# Designing a minibinder against a YceI-like protein

The target is a bacterial lipid/polyisoprenoid-binding YceI-like domain-containing protein.

Target sequence: MKKLIFILFLQSLYAQSLVQFDLSKSFISYDGKHPAHNWTGVSKDIQGTFEMNKQDLTQSKVDLYVPVFSFDSKNANRDSNMLDVVEEYYYPFVRFTSSKIIKTESGFDVTGVLSFHGITKEFTVPVNLKEDNETIIVTSNFSIMLTDFKIKRPALLTIKIRNQVDLKVYLVGSINIKK

Starting binder sequence: MEKFDILLGINEFFRKIEKMPNPALKAFKYAKKQGLTEEEFLKYFSKRLERNGMLEEFLKEIKK

Predicted structure:
């Protein structure tokens, strides 16, 4: 009797469900552009936590980080140069920590702080969430400006790469509260 | 201590001792003290070791 009541009480205290990421199906990508060529870097290594509140998704918490070295553009020289440009040696991760989630007509607006290249800036990003049984799919598309993060934009043929970098997040996970 | 903060601390330590003898082994020993497994250390730092030309010697050292 007491153990059953205690279990029910603990379940009430922990309304948050920790989403388990499926990294084989998840990714974050960036699009880089230059008049001479375009490229996409993809990382499948989204780390951190997504504490999902199923009763009220706006009370959920997200704290994600991605190793900068994990982005793969399918060009080893470009990827190595990217590590030098963003000073991965000093700043090995991109991190996003949510502070506020607001429901919108088409999904959610997630406000938080983005840390990149030792610079922290507040961002509000649009997020769509789909839930099918225990499977969660979270998507977001947003942009950053490299100069906002004090990135020394490399030049090719005397023309710097585009300042705007477009990002896509596709996060697949599951919620499974063990009995 | 969160895993993220631990990893940042190991990265900072590695930078500070990079010019010392056996920096990869020193960083590995420090990482273990912070709670990382060998597998985790290799996951987060092997690319750095490879770029610095330290990976092959480091792997030989930890086999001992």
């Amino acid at each position: 009797m007491k153990k059953l009541i205690f279990i029910l009480f603990l379940q009430s205290l922990y309304a948050q469900s920790l989403v388990q990421f499926d990294l084989s199906k998840s990714f974050i990508s960036y699009d880089g552009k230059h008049p001479a060529h375009n490229w996409t870097g993809v990382s499948k290594d989204i780390q951190g936590t997504f504490e999902m509140n199923k009763q009220d998704l706006t009370q959920s918490k997200v704290d994600l980080y991605v190793p900068v070295f994990s982005f793969d553009s399918k060009n080893a020289n470009r990827d190595s140069n990217m590590l030098d440009v963003v000073e991965e040696y000093y700043y090995p991760f991109v991190r996003f920590t949510s502070s506020k989630i607001i429901k919108t007509e088409s999904g959610f607006d997630v406000t938080g702080v983005l840390s990149f290249h030792g610079i922290t800036k507040e961002f509000t990003v649009p997020v769509n969430l789909k839930e099918d049984n225990e499977t969660i799919i979270v998507t977001s598309n947003f942009s950053i400006m490299l100069t906002d993060f004090k990135i020394k934009r490399p030049a090719l043929l005397t023309i710097k790469i585009r300042n705007q970098v477009d990002l896509k997040v596709y996060l697949v996970g599951s919620i499974n509260i063990k009995k | 201590m969160e895993k993220f903060d631990i990893l940042l601390g190991i990265n900072e330590f590695f930078r500070k001792i990079e010019k010392m003898p056996n920096p990869a082994l020193k960083a590995f020993k420090y990482a273990k003290k912070q709670g990382l497994t060998e597998e985790e250390f290799l996951k987060y730092f092997s690319k750095r070791l490879e770029r610095n030309g330290m990976l092959e010697e480091f792997l030989k050292e930890i086999k001992k």

All structures and outcomes here come from computed predictions, not from measurements.

## Trial 1: L8M

With L8M, the binder's predicted affinity for the target increases over that of the starting design. Position 8 lies in the binder's first helix, where leucine rests against target P92 and F93. Methionine keeps the same partners, so the contacts alone do not explain the gain. Its longer, unbranched side chain may adapt more closely to these nonpolar rings. The L8M variant becomes the baseline.

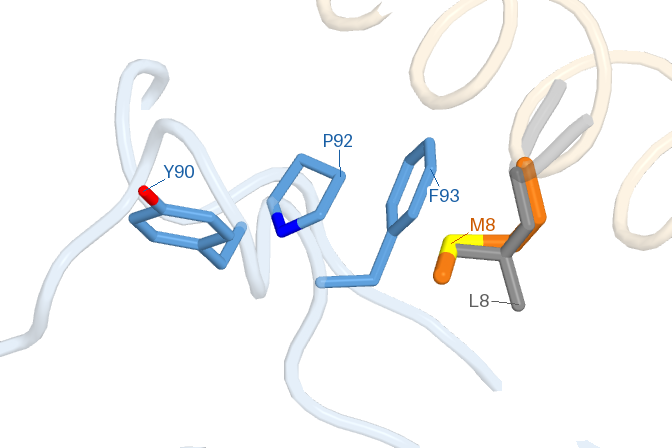
L8M near target Y90, P92 and F93, with the old side chain in gray, the new one in orange and target residues in blue. In every panel, a dashed line is a polar contact in that particular model; the text follows the consensus of the predictions, so the two can differ.

## Trial 2: R15Q/R51S

Per the model, R15Q/R51S probably lowers affinity sharply. In helix 1, glutamine preserves the contacts of R15 with target Y89 and Y90 and adds a hydrogen bond to the Y89 backbone. Binder R48 also gains a hydrogen bond to that backbone.

In helix 3, R51 hydrogen bonds to the side chain and backbone of target S80, lies against L83 and forms a salt bridge with D84. The much shorter serine makes no lasting contact. This loss is the likelier cause, although the paired edits cannot be separated. The baseline stands.

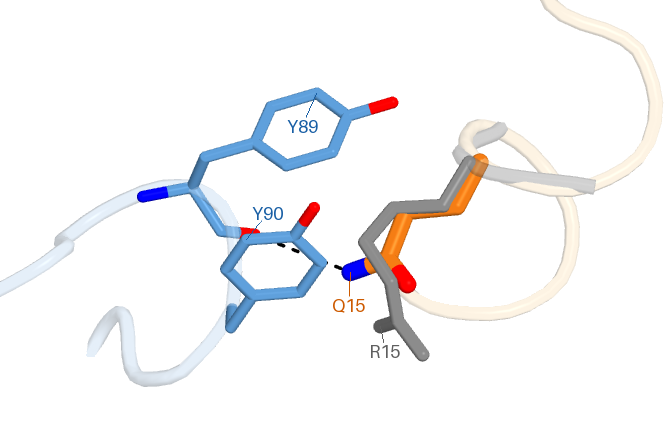
R15Q beside target Y89 and Y90.

## Trial 3: E18Q/K43T

The E18Q/K43T variant probably binds far less strongly than the baseline. Binder E18, in a loop, touches and hydrogen bonds to target Y89, while K43 in helix 3 forms a salt bridge with target D45. Both edits remove a charge, and threonine cannot replace lysine in an ion pair. The model cannot place this variant reliably, so its contacts and the role of each edit remain unknown. Neither edit is kept.

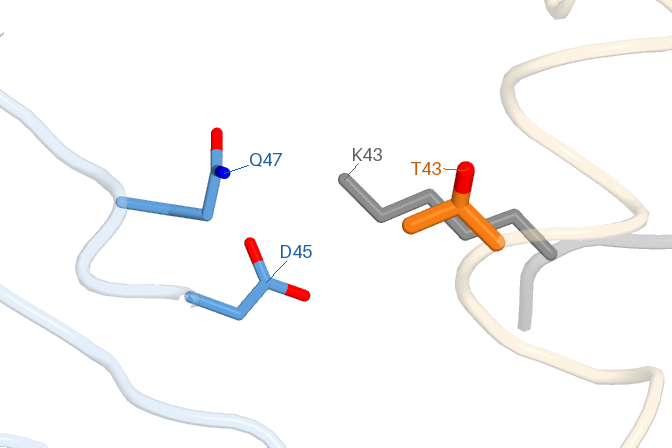
K43T with target D45 and Q47.

## Trial 4: R51Y

Set against the baseline, R51Y is predicted to be much worse. No trustworthy binding arrangement emerges, so the tyrosine's contacts cannot be described. Arginine's flexible stem and charged tip suit the nonpolar L83 and the polar S80 and D84 of the target, and a rigid, neutral ring probably cannot serve all of them. This lone edit shows that position 51 is sensitive, and R51 stays.

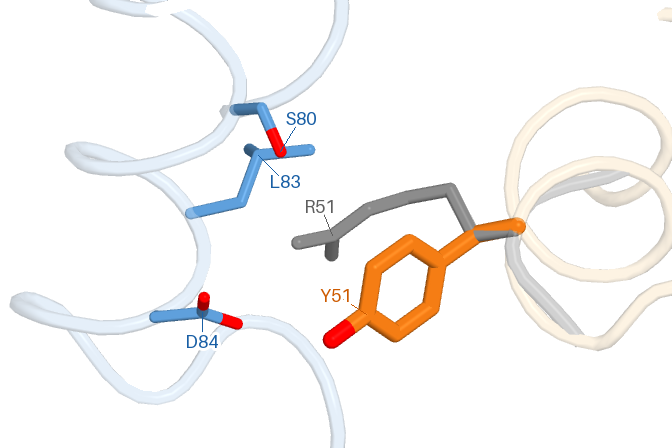
R51Y, with the variant laid onto the earlier design's pose, near target S80, L83 and D84.

## Trial 5: Y44F

Following Y44F, predicted affinity is roughly maintained. The tyrosine in binder helix 3 sits against target P67, F69 and F93. Phenylalanine retains P67 and F93 but exchanges F69 for Q47. The ring seems to do most of the work on this largely nonpolar surface, with the hydroxyl adding little. The baseline keeps Y44.

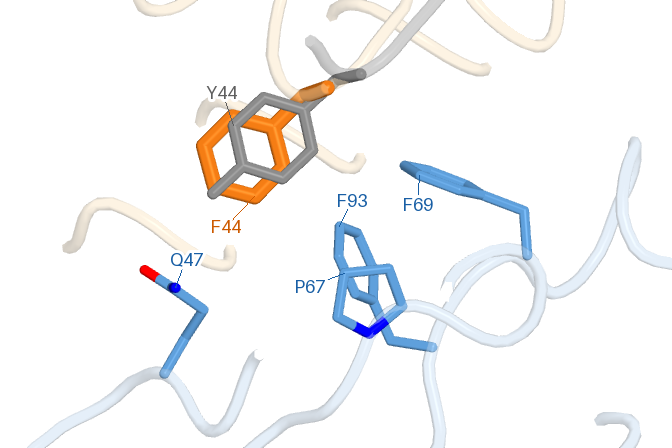
Y44F among target Q47, P67, F69 and F93.

## Trial 6: E18A/R48L

According to the model, E18A/R48L probably weakens binding greatly. Alanine at binder position 18 loses the hydrogen bond to target Y89 and only grazes that residue. In helix 3, leucine at 48 still meets Y89 but cannot reproduce arginine's salt bridge with target E88. Binder F14 gains contact with Y89, yet this nonpolar addition apparently does not compensate for the lost polar interactions. Either edit could be responsible, and both are discarded.

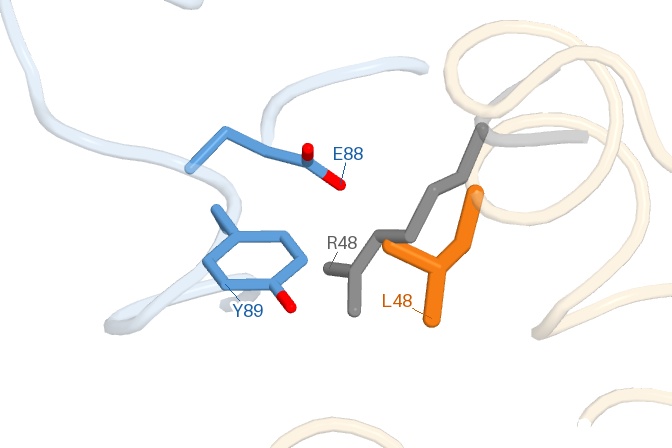
R48L next to target E88 and Y89.

## Trial 7: F4Y/K47P

The F4Y/K47P variant is expected to bind more strongly. In binder helix 1, tyrosine occupies the same site as F4, against target Y65, F93 and R95. In helix 3, K47 only brushes target F69 and L83, whereas proline settles against F69. Binder Y44 meanwhile gives up its contact with F69.

Proline usually strains a helix because it lacks a backbone amide hydrogen, but its compact nonpolar ring may suit the aromatic F69. We cannot credit either edit separately. Both enter the baseline.

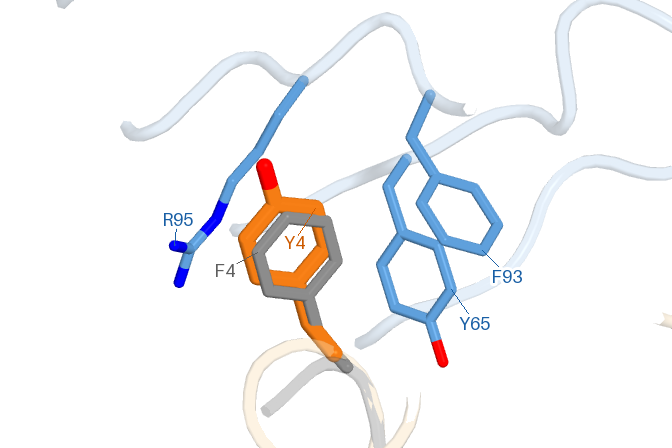
F4Y with target Y65, F93 and R95.

## Trial 8: R15E/R48Y

R15E/R48Y gives a far poorer prediction than the baseline. Before the edits, binder R15 leans on target Y89 and Y90. Binder R48 forms a salt bridge with target E88, lies along Y89 and hydrogen bonds to the backbone of both. The variant has no dependable modelled position on the target. Removing these positive charges and adding a negative one plausibly suits the acidic neighborhood of E88 poorly, but the individual effects are unresolved. Both arginines remain.

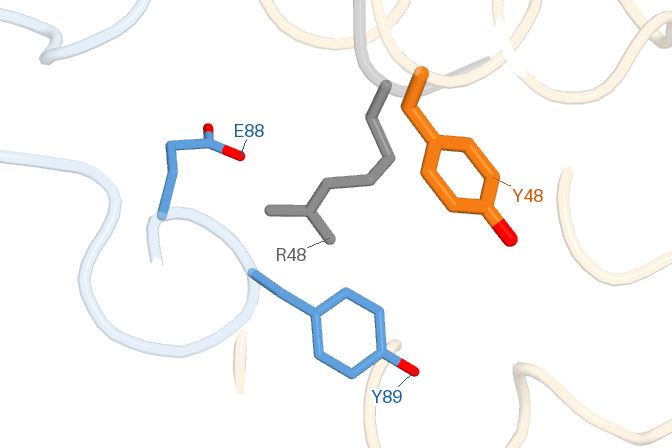
R48Y, with the variant superimposed on the earlier design's pose, beside target E88 and Y89.

## Trial 9: Y44F/N52L

After Y44F/N52L, computed affinity rises relative to the baseline. Binder Y44 hydrogen bonds to target Q47 in this background and contacts P67 and F93. Phenylalanine loses the hydrogen bond but touches all of these residues. Position 52, also in helix 3, has no persistent target contact as either asparagine or leucine.

The contacts offer no clear explanation. Leucine favors helices more than asparagine does and may stabilize the binder. However, Y44F was neutral on a different baseline, so trial 5 does not isolate N52L. Both edits are carried forward.

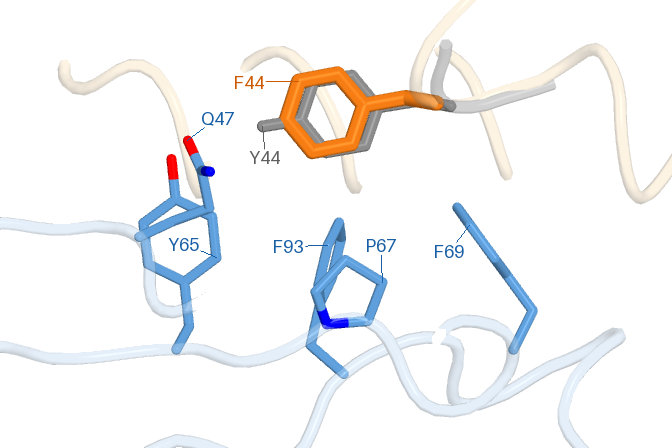
Y44F surrounded by target Q47, Y65, P67, F69 and F93.

## Trial 10: I10V

Per the model, I10V probably leaves affinity about unchanged. Neither side chain at this position in binder helix 1 engages the target consistently, and valine is simply a slightly smaller branched hydrophobe. Binder F14 picks up a contact with target Y89, without a clear predicted benefit. The baseline retains I10.

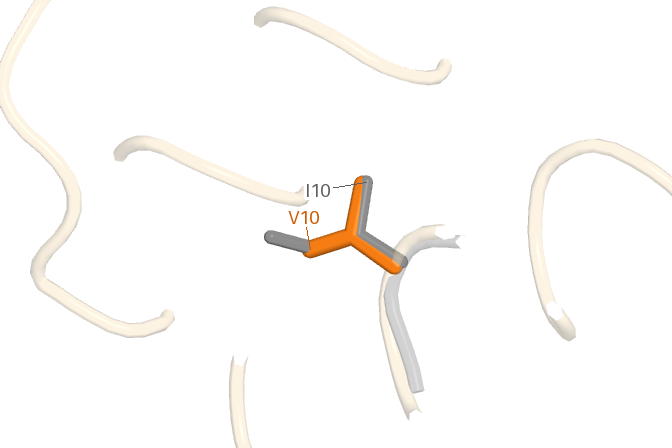
I10V, with no target residue close enough to be drawn.

## Trial 11: R48P

The R48P variant is predicted to bind less strongly. Proline touches target F69, but arginine's salt bridge with target E88, its backbone hydrogen bonds and its contact with Y89 all disappear. Binder R51 gains a salt bridge with E88 while losing its hydrogen bond to the target S80 backbone, which may amount to only partial compensation. Consecutive prolines could also distort helix 3. R48 is retained.

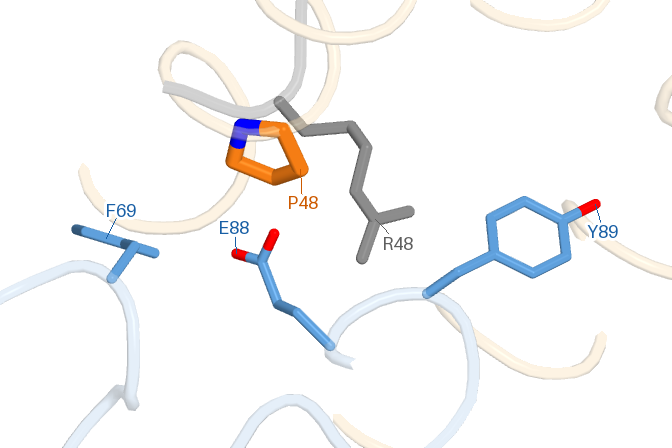
R48P near target F69, E88 and Y89.

## Trial 12: E12A/M20Q

Compared with the baseline, E12A/M20Q comes out worse in the prediction. Binder position 12 is in helix 1 and position 20 is in a loop, and neither holds a stable target contact before or after the edits. Contacts therefore do not account for the decline. An effect on the binder's own fold or overall charge is possible. The baseline is unchanged.

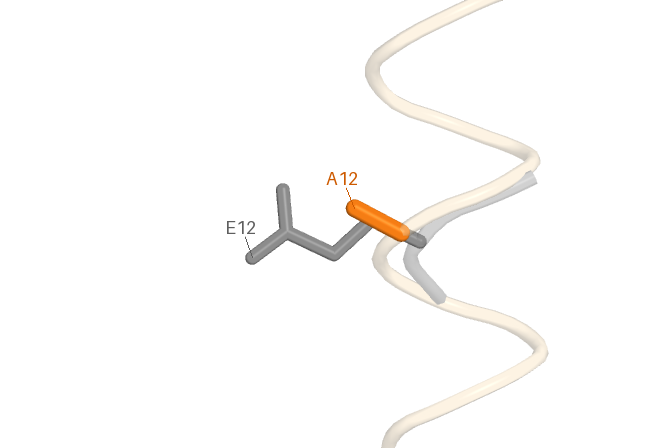
E12A, which has no target residue near enough to show.

## Trial 13: P47K/R48L

With P47K/R48L, modelled affinity falls steeply. Lysine at binder position 47 maintains contact with target F69. Leucine at 48 scarcely reaches target E88 and Y89, losing the salt bridge and backbone hydrogen bonds, and binder R51 loses its bond to the target S80 backbone. The neighboring lysine apparently cannot stand in for R48. Because this variant also undoes an edit from trial 7, we cannot assign the whole decline to R48L. Neither edit is adopted.

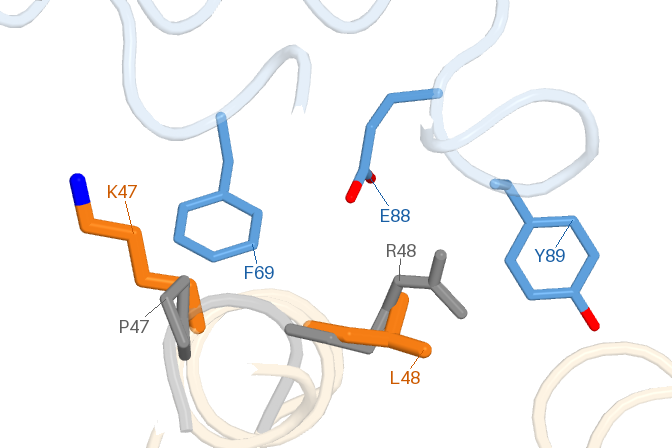
P47K and R48L with target F69, E88 and Y89.

## Trial 14: E18Q/F44L

The model suggests that E18Q/F44L reduces affinity substantially. Glutamine at binder position 18 still touches and hydrogen bonds to target Y89. Leucine at 44 keeps only target F93, losing Q47 and P67. A broad aromatic ring probably spans this patch better than leucine can, though the lost charge at 18 may matter too. The baseline keeps E18 and F44.

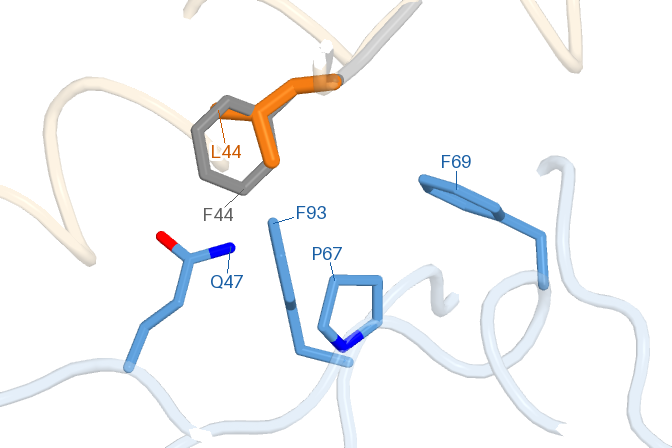
F44L alongside target Q47, P67, F69 and F93.

## Trial 15: Y4W

The Y4W variant probably binds much more weakly, according to the model. Tryptophan meets the same target residues as tyrosine: Y65, F93 and R95. Elsewhere, binder R51 loses its hydrogen bond to the target S80 backbone. The local contacts do not explain so large a drop, but the bulkier ring may shift how the binder sits. Y4 stays.

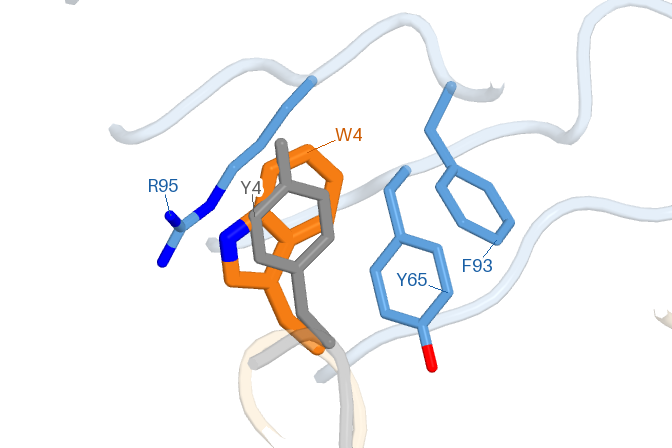
Y4W against target Y65, F93 and R95.

## Trial 16: E18R/R48L

For E18R/R48L, the predicted result is far below the baseline. Arginine at binder position 18 loses the hydrogen bond to target Y89 and makes only glancing contact. Leucine at 48 still touches Y89 but forfeits the salt bridge with target E88 and the backbone hydrogen bonds. Binder R51 again loses its bond to the target S80 backbone. As in trial 6, weakened polar anchoring around Y89 is a plausible cause that cannot be pinned on one edit. Both are dropped.

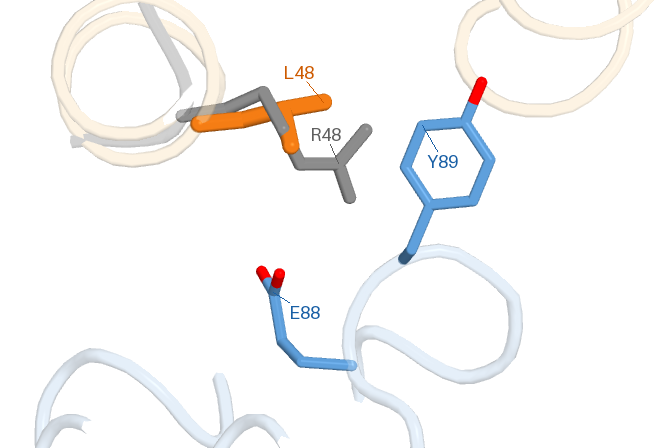
R48L in the vicinity of target E88 and Y89.

## Trial 17: R51A

Following R51A, predicted affinity decreases greatly. Alanine retains none of arginine's interactions with target S80, L83 and D84. The disturbance also spreads: binder F44 leaves target Q47 and P67 and picks up P92, and binder R48 loses its hydrogen bond to the target E88 backbone. Since both alanine and tyrosine do poorly as lone edits, size alone is unlikely to be the issue. Arginine's reach, charge and hydrogen bonding probably help position the whole helix. R51 is kept.

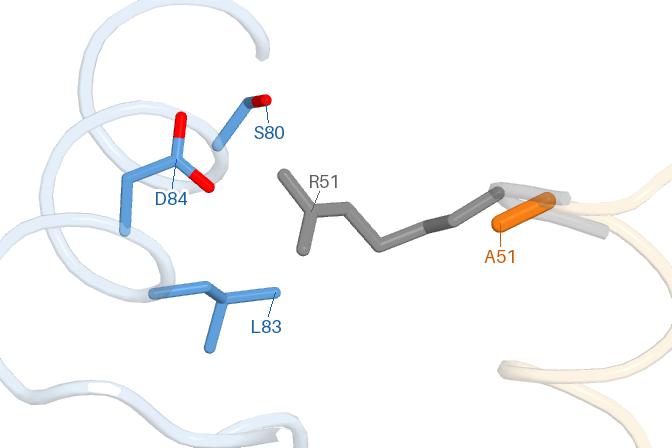
R51A with target S80, L83 and D84.

## The final design and the target's preferences

The best design is the baseline from trial 9, carrying F4Y/L8M/Y44F/K47P/N52L. It is predicted to bind far better than the starting design, and its interface is modelled with confidence.

Final binder sequence: MEKYDILMGINEFFRKIEKMPNPALKAFKYAKKQGLTEEEFLKFFSPRLERLGMLEEFLKEIKK

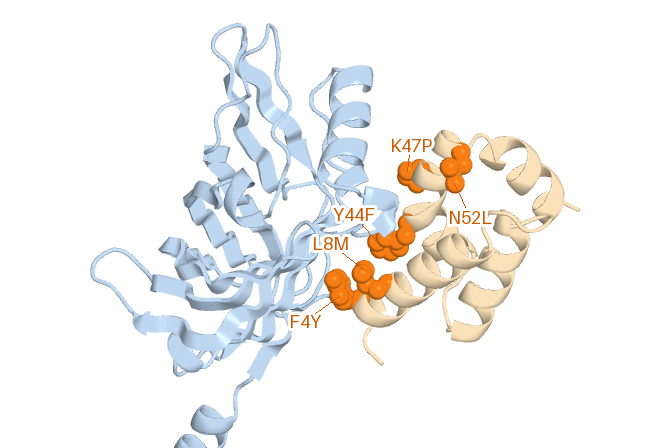
The whole final complex, with the target in pale blue, the binder in pale orange and side chains that differ from the start as orange spheres.

The predictions favor nonpolar coverage around target F93, supplied by binder Y4, L7, M8 and F44. Position 4 accommodates phenylalanine or tyrosine, but tryptophan is disfavored. Methionine is preferred to leucine at 8, and position 44 appears to need an aromatic ring. Proline at 47 fits against target F69, though its benefit, like that of L52, is never isolated.

The predictions also favor arginine at binder positions 48 and 51, facing target E88 and D84 and hydrogen bonding to nearby backbone. Every tested variant that replaces either one fares worse, with the strongest evidence at 51. Binder N11, R15 and E18 surround target Y89, and K43 pairs with target D45. Keeping these polar residues is the cautious choice, although N11 is untested and the others are changed only in pairs.

The predictions argue against trading these charged anchors for small or nonpolar side chains, and against assuming that positions without target contacts are free to change.